Designing a minibinder for a Hymenobacter nuclear transport factor 2 family protein

A phenylalanine on a loop, just past the end of a beta strand, is the landmark of this site on the target, a nuclear transport factor 2 family protein from Hymenobacter. The site also takes in strands of mixed hydrophobic and charged residues and a helical stretch. All structures and binding effects described here are computed predictions, not measurements.

Target sequence: MEKEVVAVRDLIVQQAKHFLTEAGAFYPFGALLKTDGSLALIGIEDAEDVEPAKMVERLERQVWEQLAGGEALVGGIGVDLILRFSAETAPTDAVHIRLLAHYGYAIDYFITYRLAEDRLICDPLFDNEGTLTLE

Starting 65-residue minibinder: SNIPVKEVWVDSVKKEGDIYYHILMIRFEINGKEYLAPLLYISDKENVEDDIKDFQIRIKDPKKR

In this first lead, binder strands 2 and 3 lie against target F85, H96 and F110, while strand 4 pairs with the backbone of target I82 and R84. Target residues are always labelled as such, and all others belong to the binder.

Is complex formation predicted to be favoured or disfavoured by Y21→D with R58→V?

Result: Neither; it is about the same, so the current lead stays. Position 21 in strand 2 has no stable target contact either way. In strand 4, valine keeps arginine's backbone hydrogen bond to target I82, a bond that needs no particular side chain.

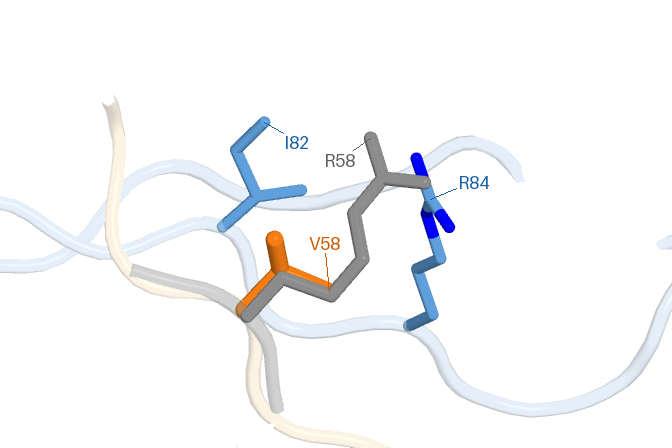
R58→V beside target I82 and R84, with the old side chain gray, the new one orange and target residues blue. Here and below, any dashes link polar atoms that lie close in one sampled model; a bond that most other predictions lack is treated as absent in the text.

Would P38→A with I59→L be a gain or a loss for binding?

Result: A predicted gain, and this candidate becomes the current lead. P38 in strand 3 only grazes target D108 and F110, whereas alanine forms backbone hydrogen bonds with both. Alanine supplies the amide hydrogen that proline lacks, a plausible source of the gain, though neither mutation is tested alone. In strand 4, L59 still rests on target P52, A53 and L81 but leaves target V79.

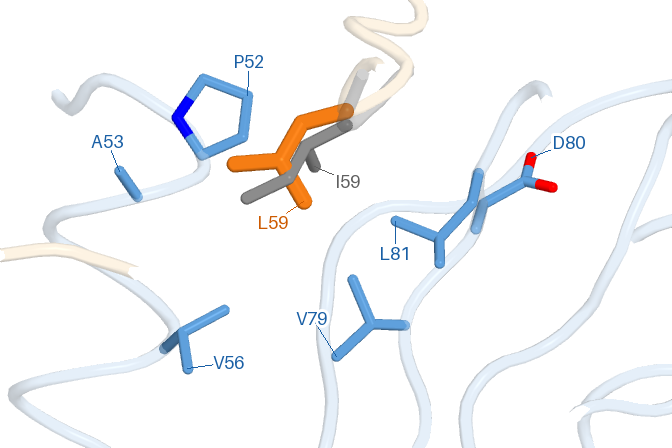
I59→L among target P52, A53, V79 and L81.

True or false: do W9→F, I52→F, D54→G and Q56→E together leave binding much as it is?

Result: False; predicted binding improves, and all four join the current lead. In the loop, F52 settles against target F85, which isoleucine hardly reaches, and K53 gains a backbone hydrogen bond to target A87, perhaps helped by glycine's flexibility next door. E56 keeps strand 4 paired with target R84, while position 9 in strand 1 has no lasting contact. The credit cannot be divided.

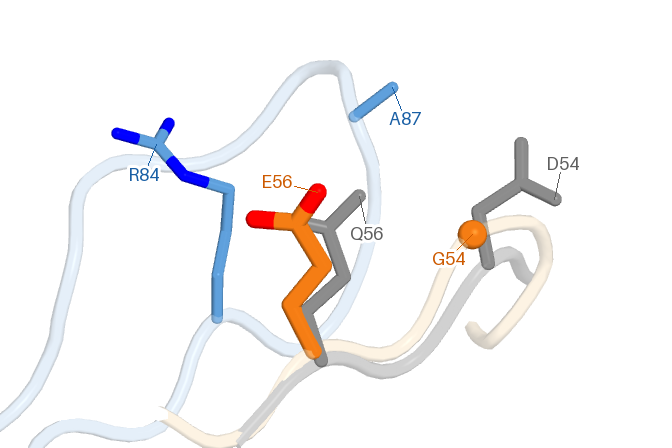
Q56→E and D54→G near target R84 and A87.

Plainly, does combining I30→M, K33→Y, Y35→W and L59→W help or harm binding?

Result: It harms predicted binding, and the candidate is dropped. Strand 3 loses both K33's salt bridge and Y35's hydrogen bond to target E60. Position 30 in strand 2 and neighbouring N31 come off target A53. W59 adds contact with target V56 and V79, apparently too little to compensate.

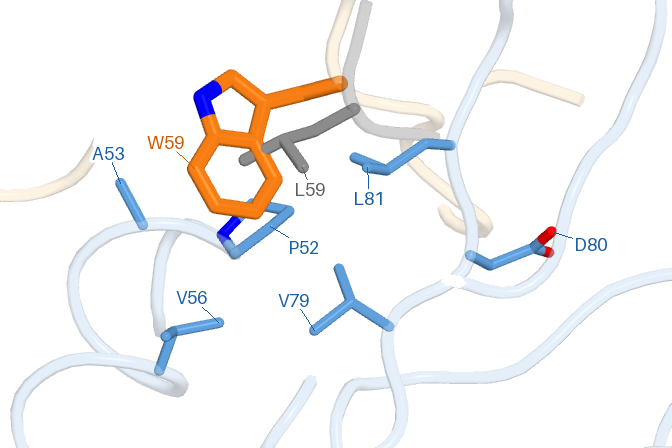
L59→W among target P52, A53, V56, V79 and L81.

Judge the candidate with A38→P and P62→L: does binding drop?

Result: Yes, predicted binding drops sharply. Proline keeps the backbone bond to target F110 but loses the one to target D108. In the loop, L62 touches target A25, F26 and Y27 just as P62 does, so disrupted strand pairing is the likelier cause.

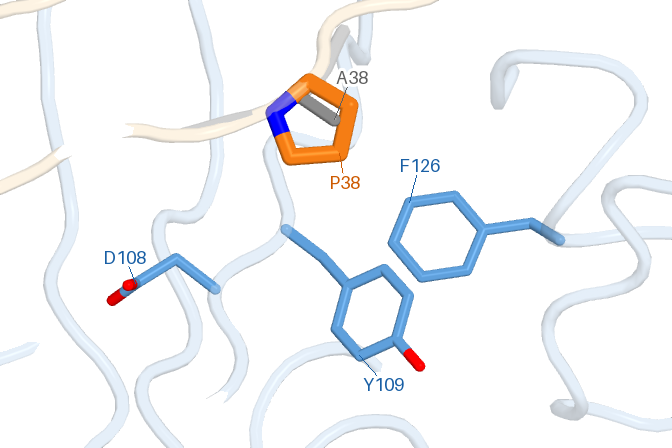
A38→P beside target D108, Y109 and F126.

In your opinion, do F28→H and K60→I push affinity up or down?

Result: Far down, by prediction. In strand 2, the smaller, more polar histidine stays on target F110 but loses target H96. In the loop, I60 retains the backbone bond to target D80, yet cannot replace lysine's salt bridges to target D80 and D93 or its hydrogen bond to target Y113. R65 takes up those acids without rescuing the candidate. Either mutation could be responsible.

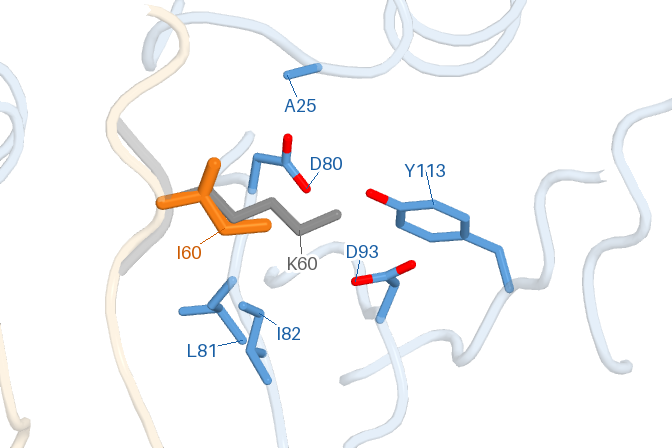
K60→I near target D80, D93 and Y113.

Do K33→E, I57→M, L59→I and K63→R favour or disfavour complex formation?

Result: It is strongly disfavoured in the model. E33 replaces a salt bridge to target E60 with a like charge. In strand 4, M57 adds target F110 and I59 adds target V79, while loop residue R63 trades packing on target E48 for a hydrogen bond to its backbone. Elsewhere, backbone bonds to target D108 and A87 disappear, which may contribute to the fall.

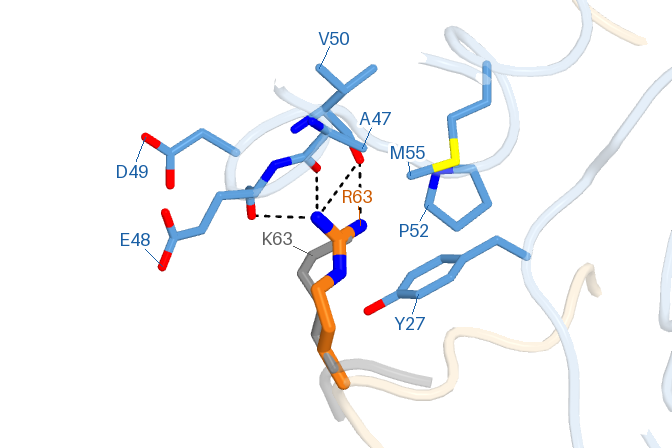
K63→R near target Y27, A47, E48 and V50.

Would binding gain or lose from A38→P with D61→N?

Result: A large predicted loss. In the loop, N61 lies against target P52 as aspartate does. Proline again gives up the bond to target D108 and the contact with target F126, which points toward position 38.

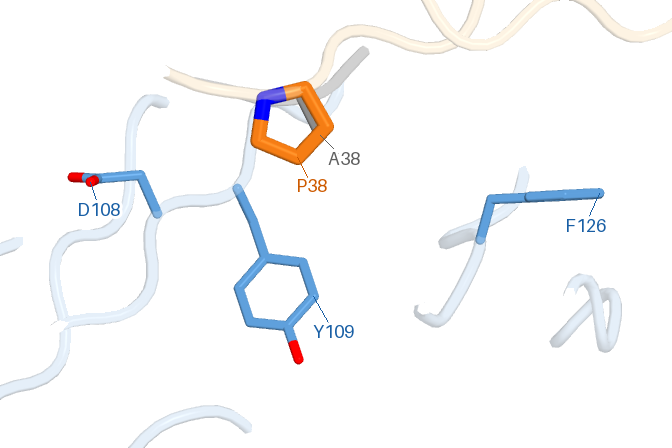
A38→P with target D108, Y109 and F126.

Is it true or false that P4→I, K14→I, A37→S and F55→L change binding very little?

Result: False; modelled binding deteriorates. Positions 4 and 14 hold no steady contact. In strand 3, S37 gains a hydrogen bond to target H96 but leaves target Y109. In the loop, L55 gains a backbone bond to target F85 but leaves target L83. The new bonds may not repay the lost packing.

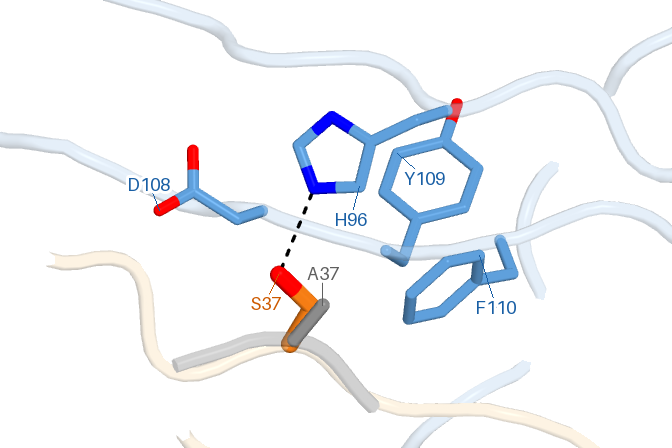
A37→S among target H96, D108, Y109 and F110.

Put simply, do Y21→T and G54→W help or harm?

Result: They harm computed binding. Position 21 remains unengaged. W54 leans on target S86 and A87, but K53's backbone bond to target A87 and L24's contact with target F85 vanish. A bulky ring may shift the loop from the shape that glycine allows.

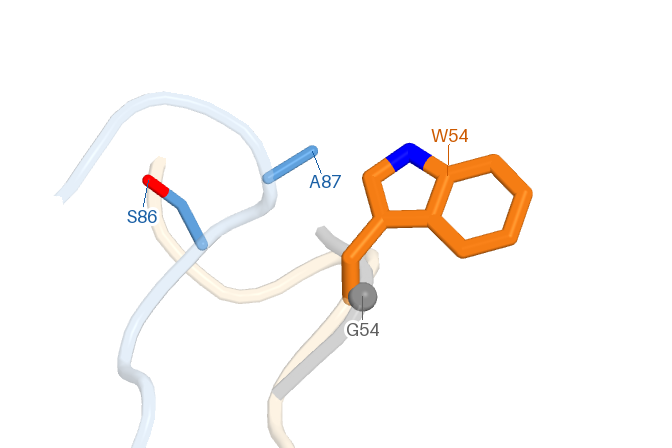
G54→W beside target S86 and A87.

With I23→Y, L36→F, D61→A and K63→R, does binding drop?

Result: Yes, it is predicted to drop. Y23 in strand 2 reaches target F126, and position 36 in strand 3 still only brushes target D108. The likelier trouble is in the loop: A61 scarcely meets target P52, and R63 loses lysine's hydrogen bonds to the backbone of target A47 and V50.

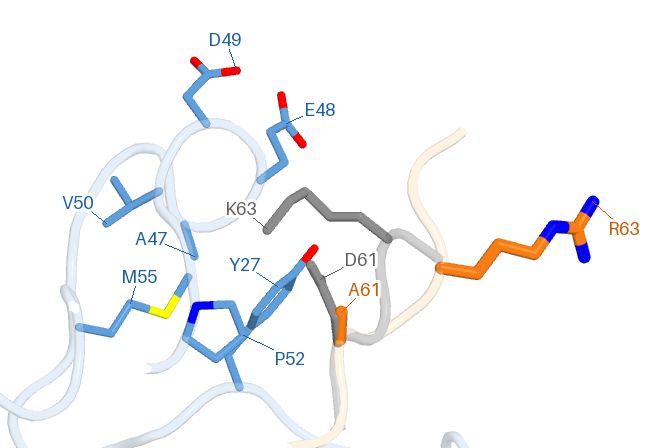
K63→R and D61→A near target Y27, A47, V50 and P52.

Which way would you expect A38→P, L39→A, L59→F and D61→N to push affinity?

Result: Down, in the prediction. Proline forfeits the bond to target D108, and the shortened A39 beside it no longer reaches target F85. F59 adds target V79, but N61 leaves target P52 and K60 loses its salt bridge to target D80. The losses are too scattered to blame on one mutation.

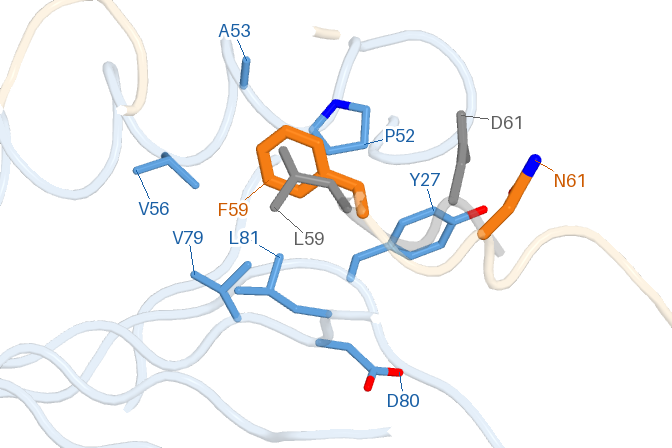
L59→F and D61→N near target P52, A53, V79 and L81.

Is complex formation favoured or disfavoured by G54→T with L59→I?

Result: Neither; the prediction hardly moves, and the current lead stays. T54 hydrogen-bonds to the backbone of target A87, possibly offsetting the bond K53 loses there. I59 keeps leucine's partners and adds target V79, suggesting that either side chain suits this hydrophobic patch.

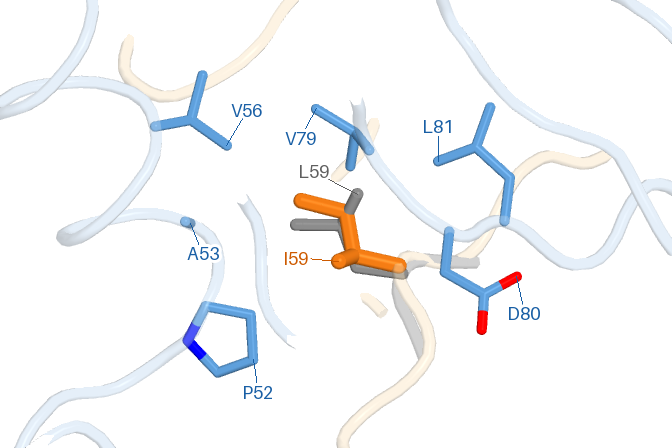
L59→I among target P52, A53, V79 and L81.

Would K14→I with A38→P be a gain or a loss?

Result: A large loss in predicted binding. P38 lies against target F126, D127 and N128, with the backbone bonds to target D108 and F110 both gone. Since position 14 in strand 1 has no stable contact, proline is the probable cause.

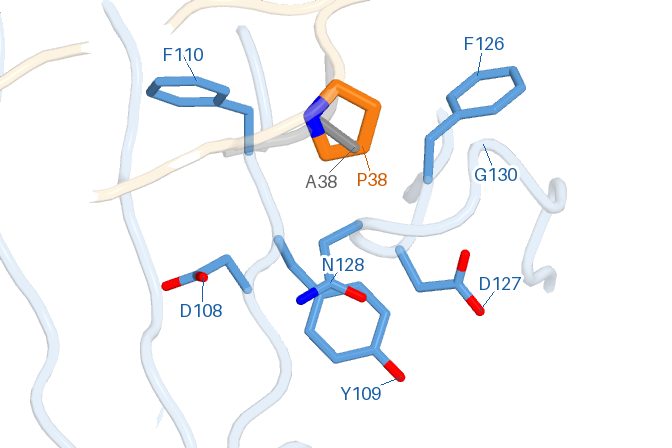
A38→P near target D108, F110, F126, D127 and N128.

True or false: does binding change very little with I23→K and K33→A?

Result: True, as computed, and neither mutation is kept. K23 meets target F126, while A33 surrenders the salt bridge to target E60 but also removes a positive charge near target R98. Y35 adds packing on target E60 and D108. The salt bridge appears dispensable in this setting.

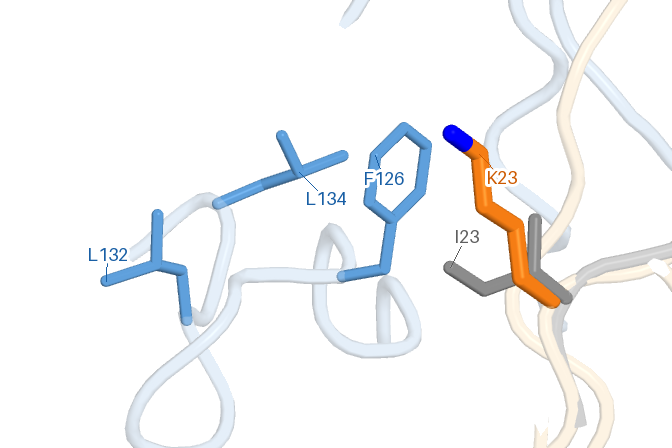
I23→K near target F126, L132 and L134.

In plain terms, does A38→P with L39→A help or harm binding?

Result: It harms predicted binding greatly. Proline picks up contacts with target Y109, D127 and N128 but again lacks the bond to target D108, and A39 loses target F85. Extra surface contact seems a poor substitute for strand pairing.

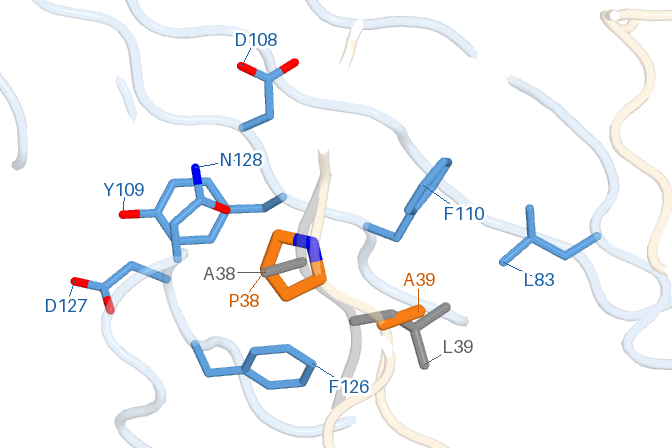
A38→P and L39→A near target L83, D108, F110 and F126.

Judge I26→M, Y35→F, F55→Y and D61→P together: does binding drop?

Result: Yes, predicted binding drops steeply. In the current lead, I26 in strand 2 touches target F110, F55 touches target L83 and F85, and D61 touches target P52. Y35 hydrogen-bonds to target E60, and phenylalanine lacks its hydroxyl. This candidate cannot be placed reliably on the target, however, so contacts cannot explain the result.

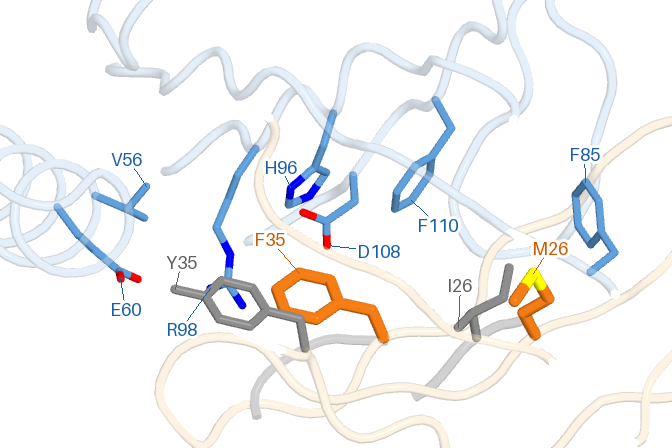
Y35→F and I26→M with target E60, H96, R98 and F110.

In your view, do K14→R, N31→Q, L40→V and K60→Q move affinity up or down?

Result: Neither direction, it seems from the prediction, so the current lead stays. R14 is unengaged, loop residue Q31 touches target A53 without the former hydrogen bond, and V40 in strand 3 leaves target P124 and L132. Q60 loses lysine's salt bridges but hydrogen-bonds to target D93, which R65 also engages. A polar side chain may suit this acidic spot better than isoleucine does.

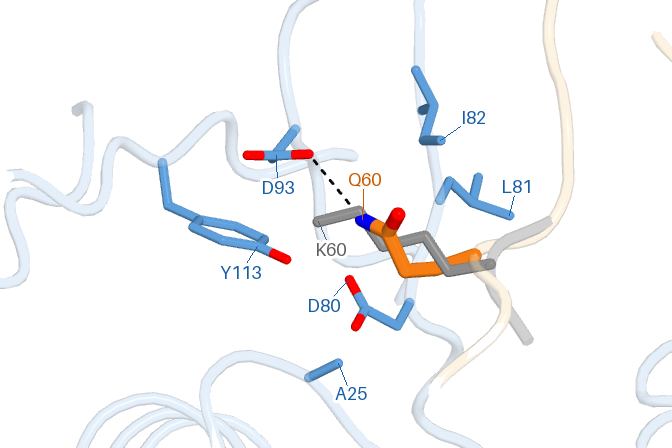
K60→Q near target D80, D93 and Y113.

Do E16→D, L40→F, K53→E and F55→W favour or disfavour the complex?

Result: It is predicted to be disfavoured. Position 16 in strand 1 has no lasting contact, and F40 swaps target P124 and L132 for target L125. E53 loses the backbone bond to target A87. W55 hydrogen-bonds to the backbone of target F85, but L24 and F52 lose that residue, perhaps crowded out by the larger ring.

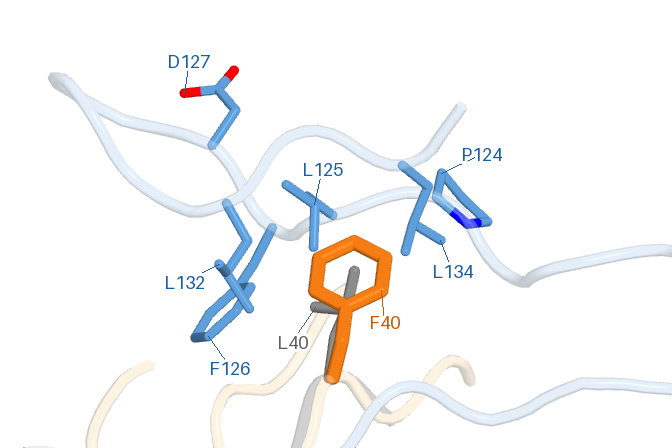
L40→F near target P124, L125 and L132.

The best design overall is the third candidate, which carries P38→A and I59→L along with W9→F, I52→F, D54→G and Q56→E. It is predicted to bind far better than the start, and its interface is modelled with confidence.

Final sequence: SNIPVKEVFVDSVKKEGDIYYHILMIRFEINGKEYLAALLYISDKENVEDDFKGFEIRLKDPKKR

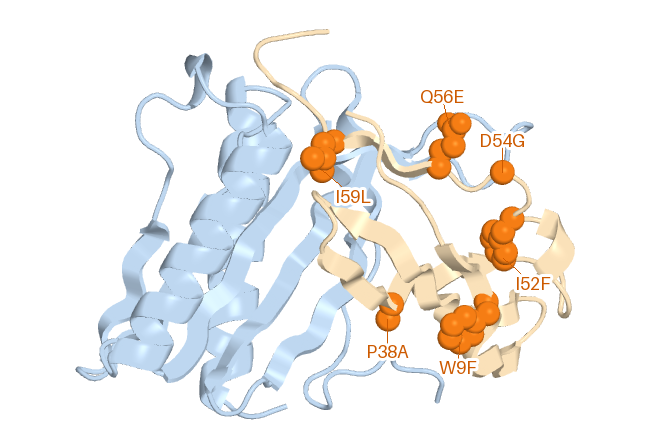
The whole final complex, with the target pale blue, the binder pale orange and side chains that differ from the start as orange spheres.

What does this target want from a binder? The predictions favour backbone pairing in two regions: position 38 with target D108 and F110, and positions 53, 56, 58 and 60 with target A87, R84, I82 and D80 respectively. Alanine suits position 38, and every candidate that restores proline there fares worse, usually far worse.

Around that pairing, they favour hydrophobic cover: L24, L39, Y41, F52 and F55 on target F85, I26, F28 and A37 on target F110, and leucine or isoleucine at 59. On the polar side, they favour tyrosine at 35 facing target E60, lysine or perhaps glutamine at 60 facing target D93, and lysine at 63.

Besides proline at 38, the predictions argue against tryptophan at 54 or 55, alanine at 39, histidine at 28, isoleucine at 60 and arginine at 63. These cautions are less certain, because each rests on only one or two candidates carrying other mutations too.